Student: Which surface of the target does this nanobody cover?

Tutor: A helical face of a YlbF family regulator from Enterococcus, rich in charged side chains. Every structure and outcome we discuss is computed, not measured.

Student: The target sequence is: MIYDEAFFEIEDQIDSLVTVIKASETCRNYQIAKQTMHQDPVAQELMRTFSEKKLDFERIEAYGAYAPDFKEKKRAMRTAKRQLDLNEQVSEYRWSETQLQRLLDELTVAISTCFSPTVKVDAGSPFFQSKSSCGGNCHARG

The starting nanobody is: EVQLVESGGGVVQPGGSLRLSCVASRITKSIDGMAWYRQTPGNQRDWLATIDNEGDPNYADSVKGRFTVSRDNAKNTVYLQMNSLRPEDTALYYCRDLDYGYWGQGTLVTVSS

Folding the sequences together gives this model.
């Protein structure tokens, strides 16, 4: 990579873009929803309940049909997961996360298509990698 | 990455019916649970219905008796049958998977005379 005047201008434009994104209503809604969920005692209790039921099921999962309470513990875990996911604060957090992810994905596509439809942008830079829309948050492991 | 696509929205007269579809793609397993929501301008999304992997539905009081959720696991599709539609049912309708938490982009339903 050549560190010329054009490269340093590119870095300045990236910094400006990040500043605008952070000031956007989409990003602010995400931060508010995240904080609101973490401060909500009902959402916190639902998270604790799901974690407890998940652990209970995982302890006996390997035994399958030989575990006398397999179906009961599986159903308890699924019920707790459903109640957690349907909680208003959790749902709003996931919604706002999805909107932010869509914004970042649109930016990535716009940058890529400026060169050609076949050029793939390598996300090696922290700016692009920190925008992974499906980091640990997108997988519904419980 | 899971992708949810809603379809079936449109313009309908009061008392009419529509069936919405939500197709999940780019998945390796059947979706365990799915929910329907709707949103009017200036408001948060309202939960309408949920269906689990066994086909057991739950409904919000506001739509109970008029809306029916169902699923076709072979097609990874969830349906919302909406009957006796009213002007207040005008909204953007979303599906949401309850395994991964993804949302679709929505389909517009307009009920007007």
């Amino acid at each position: 990579m050549i560190y010329d005047e054009a490269f340093f201008e590119i870095e300045d434009q990236i910094d400006s873009l990040v500043t605008v994104i952070k000031a956007s209503e989409t990003c602010r809604n995400y931060q508010i929803a995240k904080q609101t969920m973490h401060q909500d005692p009902v959402a916190q209790e639902l998270m604790r309940t799901f974690s407890e039921k998940k652990l209970d099921f995982e302890r006996i999962e390997a035994y399958g049909a030989y575990a006398p309470d397999f179906k009961e513990k599986k159903r308890a875990m699924r019920t707790a997961k459903r109640q957690l996911d349907l909680n208003e604060q959790v749902s709003e957090y996931r919604w706002s996360e999805t909107q932010l992810q869509r914004l970042l994905d649109e930016l990535t596509v716009a940058i890529s298509t400026c060169f050609s439809p076949t050029v793939k942008v390598d996300a090696g830079s922290p700016f692009f990698q920190s925008k992974s829309s499906c980091g640990g948050n997108c997988h519904a492991r419980g | 990455e899971v992708q949810l696509v809603e379809s079936g929205g449109g313009v309908v007269q009061p008392g009419g019916s529509l069936r919405l579809s939500c197709v999940a793609s780019r998945i390796t397993k059947s979706i365990d649970g799915m929910a329907w929501y709707r949103q009017t301008p200036g408001n948060q999304r309202d939960w309408l219905a949920t269906i689990d992997n066994e086909g057991d539905p739950n409904y919000a009081d506001s739509v109970k008796g008029r809306f029916t959720v169902s699923r076709d696991n072979a097609k990874n599709t969830v349906y919302l049958q909406m009957n006796s539609l009213r002007p207040e049912d005008t909204a953007l309708y979303y599906c949401r998977d309850l395994d991964y938490g993804y949302w679709g982009q929505g389909t517009l339903v307009t009920v007007s005379s």

Numbering runs sequentially along each chain, with no antibody scheme. What does the first swap, G55E in the binder's CDR2, do?

Tutor: It makes a far better predicted binder and becomes the baseline. Gly55 has no lasting contact, whereas Glu55 forms a salt bridge with target Arg75, plausibly supplying a charge this basic patch suits. Binder Asp99 also pairs with target Arg82.

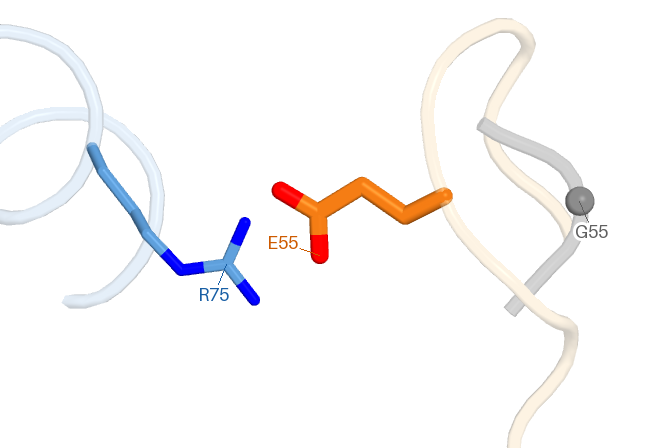
G55E beside target Arg75, with the old residue gray, the new one orange and the target's residues blue. Dashes in these pictures mark polar contacts in a single prediction; the description keeps to bonds found in a majority of the models.

Student: Next is L98F, in CDR3.

Tutor: It comes out ahead in the prediction and is carried forward. Both residues hydrogen-bond through their backbone to target Lys81 and rest against Arg82, but the ring also reaches Asp85 and Leu86. That broader fit may outweigh losing the binder's Asp99 salt bridge.

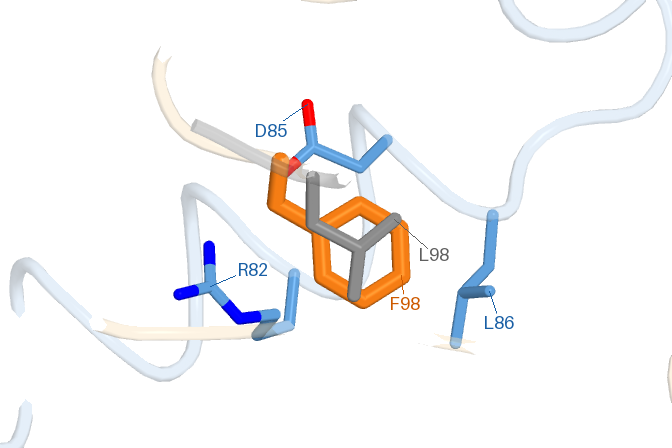
L98F with target Arg82, Asp85 and Leu86.

Student: What about E54N in CDR2 with F98R?

Tutor: The pair is predicted to be very damaging, and the binder can no longer be placed reliably. Glu54 had no stable contact, so I suspect trading the ring for a positive charge near target Lys81 and Arg82, though the swaps aren't separated.

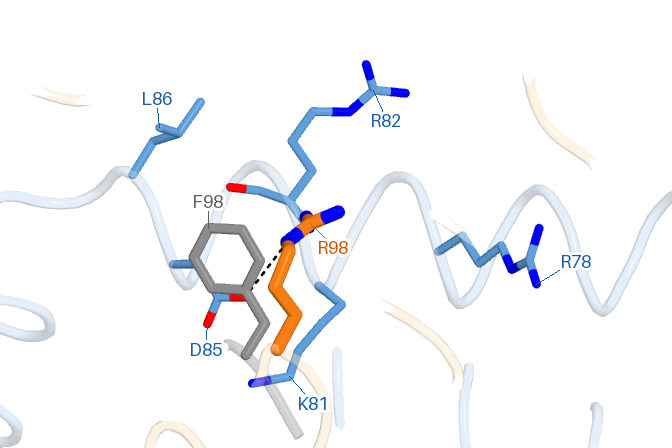
F98R with target Arg78, Lys81, Arg82, Asp85 and Leu86.

Student: And N53P in CDR2?

Tutor: It is predicted to be tolerated, with no real gain, so the baseline stays. Asn53 makes a backbone hydrogen bond to target Arg78, which proline only grazes. That bond seems dispensable.

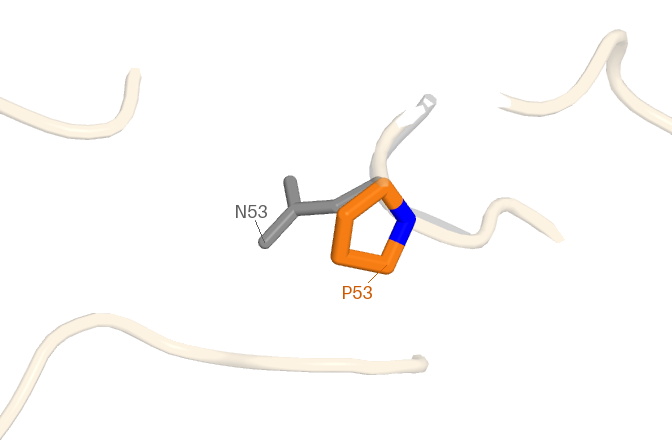
N53P, with no target residue near enough to draw.

Student: How does F98S fare?

Tutor: It is a much poorer predicted binder, with no dependable binding position. Serine is presumably too small and polar to replace the ring against target Arg82, Asp85 and Leu86.

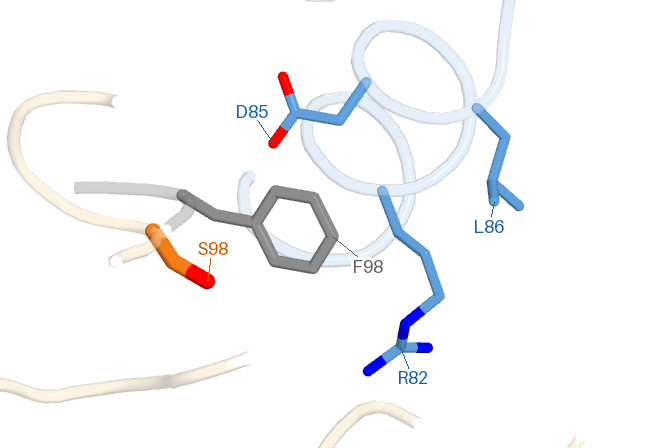
F98S with target Arg82, Asp85 and Leu86.

Student: Suppose we combine D52N in CDR2 with F98L.

Tutor: That falls far behind in the prediction, and its placement is uncertain. Binder Asp52 lay against target Arg82 in a salt bridge, which neutral asparagine cannot form. Leu98 supported a defined complex earlier, so the missing charge probably accounts for the lost placement.

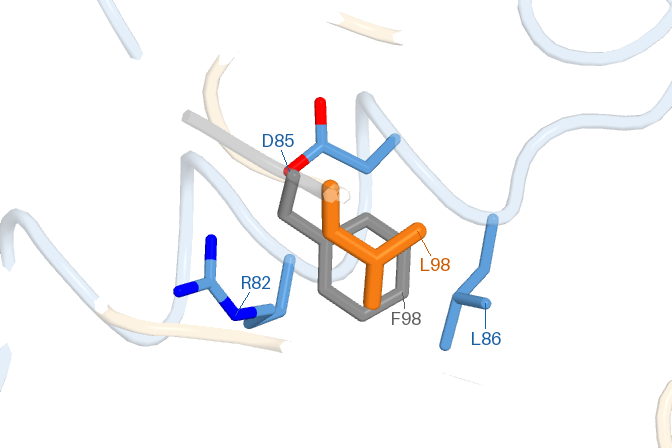
F98L with target Arg82, Asp85 and Leu86, the variant overlaid on the earlier design's pose.

Student: What happens with G33H in CDR1 plus E55Q?

Tutor: Together they are predicted to be highly damaging. Gly33 just brushes target Arg82, and histidine only skims it and Arg78. Gln55 loses the salt bridges Glu55 has by now with Arg75 and Arg78. Binder Asp32 and Asp52 let go of Arg82, while Asp52 turns to Arg78 and Glu54 to target Lys74. Added bulk, lost charge or both could be responsible.

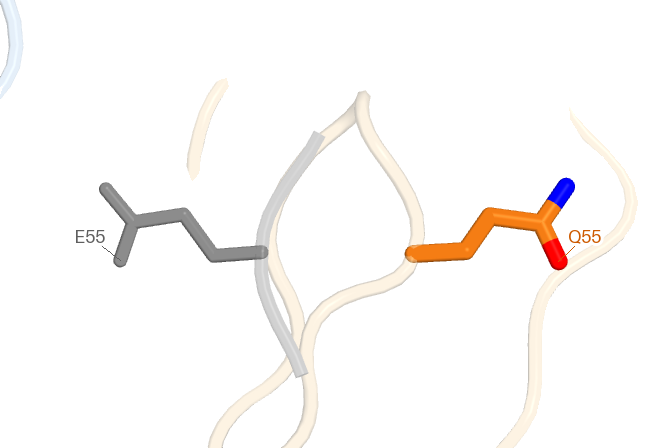
E55Q, with the old binder overlaid on the new pose and no target residue near enough to draw.

Student: And N53S?

Tutor: It comes out level in the prediction, leaving the baseline unchanged. The backbone bond to target Arg78 fades to a faint touch, and binder Glu55 loses its bridge to that arginine, apparently at little cost.

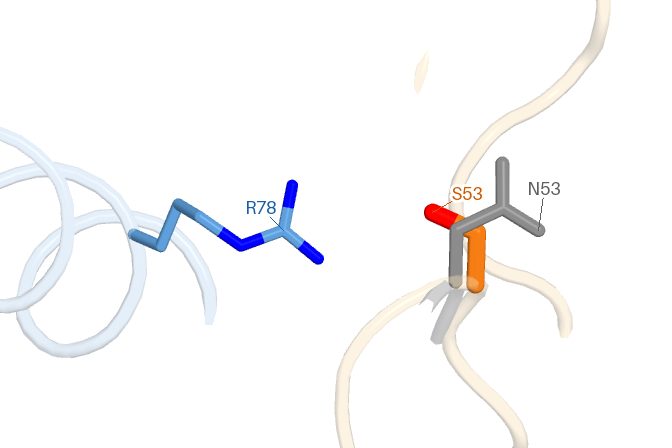
N53S with target Arg78.

Student: What does F98N give?

Tutor: A far poorer predicted binder, without a trustworthy pose. Asparagine is larger than serine but still polar, which suggests that the patch around target Leu86 needs a hydrophobic partner.

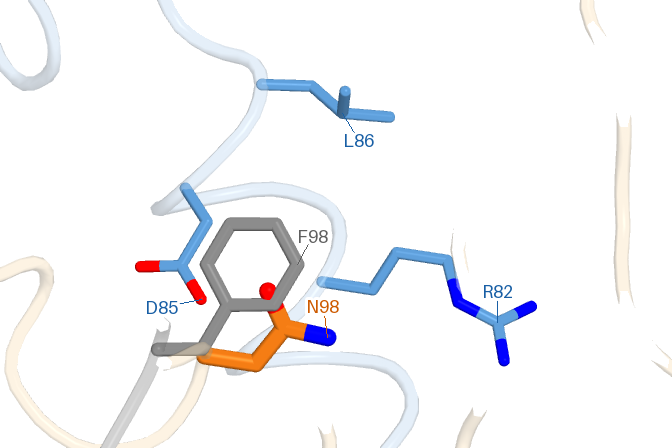
F98N with target Arg82, Asp85 and Leu86.

Student: How about D52S with F98D?

Tutor: The prediction puts it far behind, with the pose unresolved. Serine gives up the salt bridge to target Arg82, while aspartate removes the ring and could be repelled by target Asp85. Either might be enough.

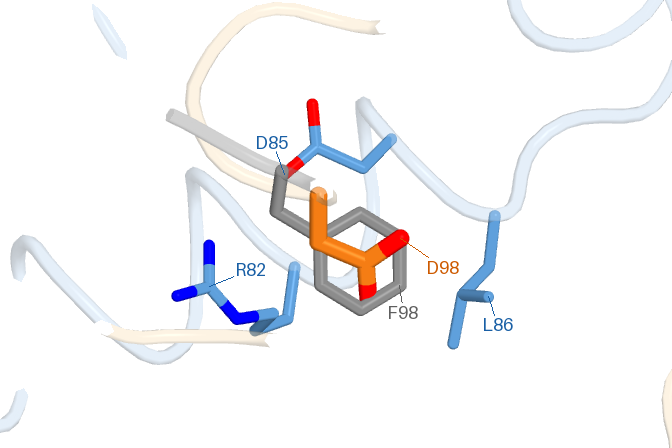
F98D with target Arg82, Asp85 and Leu86, the variant overlaid on the earlier design's pose.

Student: The next round pairs R26K and G33L, both in CDR1.

Tutor: This is predicted to be severely damaging, and no convincing complex emerges. Arg26 only grazed target Gly124, and Gly33 target Arg82, so lost contacts explain little. Leucine may crowd the interface, but its effect isn't isolated.

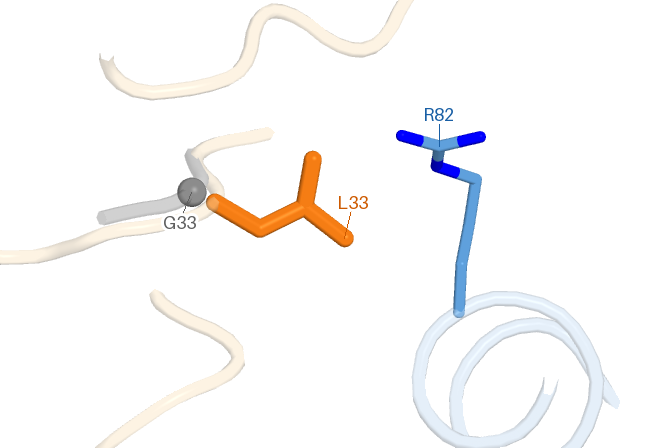
G33L with target Arg82.

Student: What of D52F with Y102M in CDR3?

Tutor: It is a poorer predicted binder. Phe52 leans on target Arg82 and Leu86 but cannot form a salt bridge. Binder Glu55 leaves Arg75 and Arg78 for Arg82, and binder Trp47 loses Leu86. Tyr102 lightly touched target Thr98 and Gln101, and methionine brushes only Thr98, so the rearranged charges seem the likelier cause.

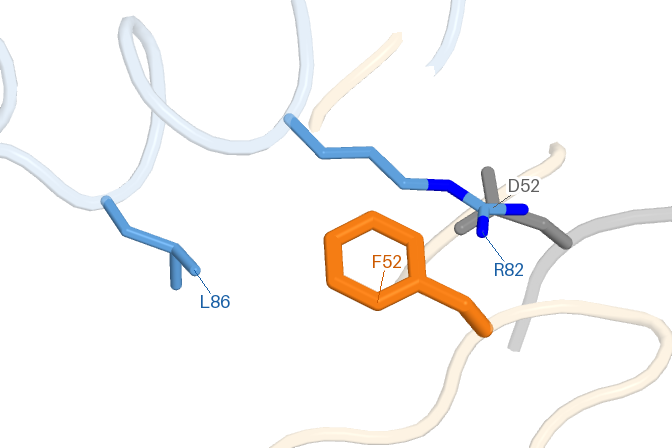
D52F with target Arg82 and Leu86.

Student: And G101E with Y102I, both in CDR3?

Tutor: The combination is predicted to be advantageous and becomes the baseline. Gly101 hardly met target Arg94 and Thr98. Glu101 forms salt bridges with Lys81 and Arg94 and lies along Arg94, though it also nears the like-charged Asp85. Ile102 merely skims Thr98, and binder Asp32 loses its bridge to Arg82. The new bridges are a plausible explanation, but neither swap appears alone.

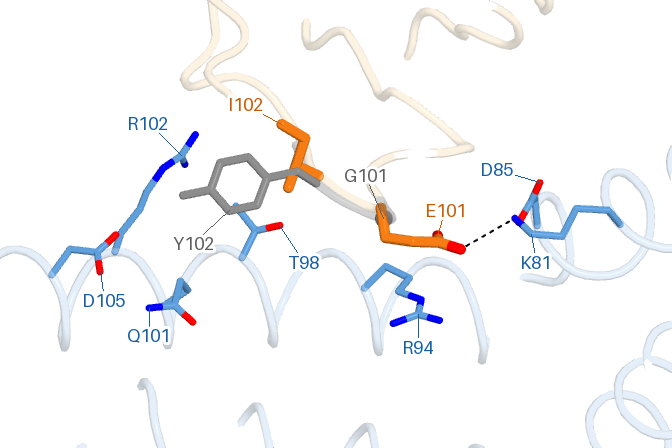
G101E and Y102I with target Lys81, Asp85, Arg94, Thr98, Gln101, Arg102 and Asp105.

Student: What about D52Y with R96F in CDR3?

Tutor: That makes a much poorer predicted binder. Tyr52 still rests on target Arg82 but without the salt bridge. Binder Arg96 hydrogen-bonded to target Ser91 and the backbone of Asp85; phenylalanine can do neither and only grazes Arg94. Binder Glu55 also loses Arg75. Aromatic bulk appears not to replace these polar links.

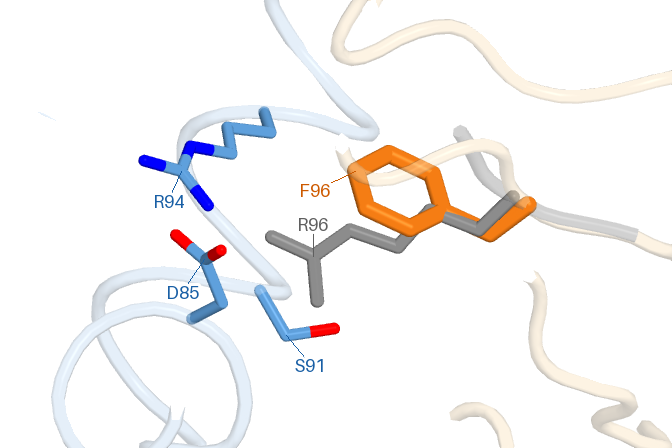
R96F with target Asp85, Ser91 and Arg94.

Student: How does G33W do?

Tutor: It comes out far behind in the prediction. Where glycine scarcely reached target Arg82, tryptophan presses against Lys81, Arg82, Asp85 and Leu86. But binder Asp52 and Phe98 lose their close fit with Arg82, and binder Trp47 loses Leu86. The large ring seems to displace better-placed neighbours.

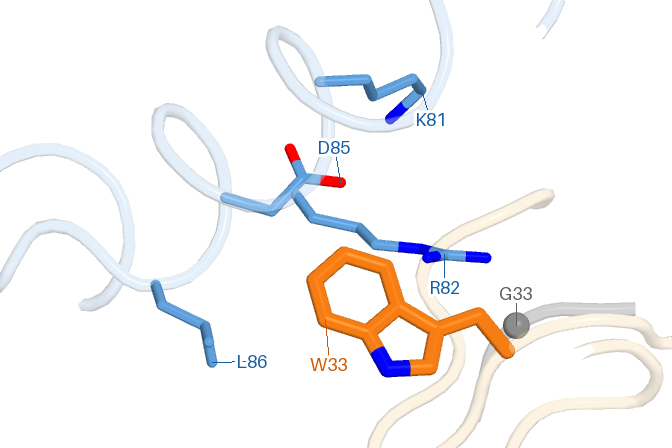
G33W with target Lys81, Arg82, Asp85 and Leu86.

Student: And E55R together with R96L?

Tutor: They are predicted to be damaging. Arg55 forfeits the bridges to target Arg75 and Arg78 and sits against the like-charged Arg82. Leu96 loses the hydrogen bonds to Asp85 and Ser91, keeping only slight contact with Ser91. New bridges from binder Asp32 to Arg82 and Glu54 to Arg78 apparently don't compensate.

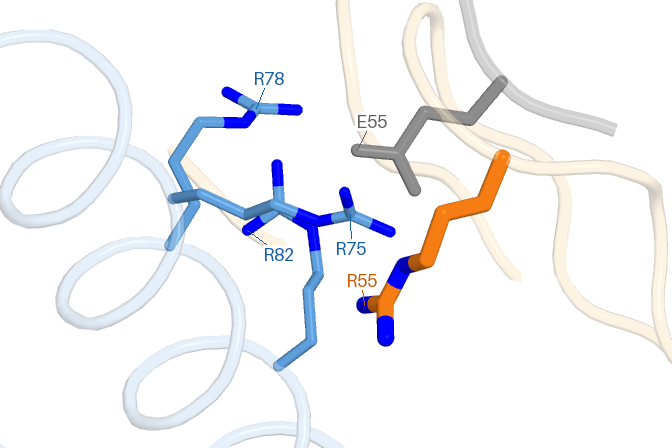
E55R with target Arg75, Arg78 and Arg82.

Student: Which design is best overall?

Tutor: The one carrying G55E, L98F, G101E and Y102I, a far better predicted binder than the start, with a confidently modelled interface.

Its sequence is: EVQLVESGGGVVQPGGSLRLSCVASRITKSIDGMAWYRQTPGNQRDWLATIDNEEDPNYADSVKGRFTVSRDNAKNTVYLQMNSLRPEDTALYYCRDFDYEIWGQGTLVTVSS

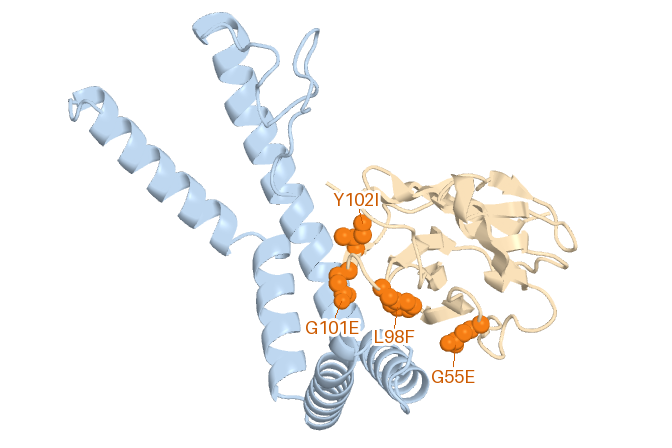
The whole final complex, with the target pale blue, the binder pale orange and the side chains that differ from the start as orange spheres.

Student: So what does this target want from a binder?

Tutor: The predictions favor acidic side chains facing its basic ones: Glu55 for target Arg75 and Arg78, Asp52 for Arg82, and probably Glu101 for Lys81 and Arg94. Binder position 98 does best with a large hydrophobic ring over Arg82, Asp85 and Leu86. Arg96 seems worth keeping for its hydrogen bonds, though it was never changed alone.

The binder's framework contributes too: Arg45 pairs with target Glu92, Trp47 covers Leu86, and Arg45, Tyr94 and Trp103 lie against Trp95. Binder position 53 accepts proline or serine. The predictions argue against bulk at 33, polar or charged residues at 98, and giving up the negative charge at 52 or 55.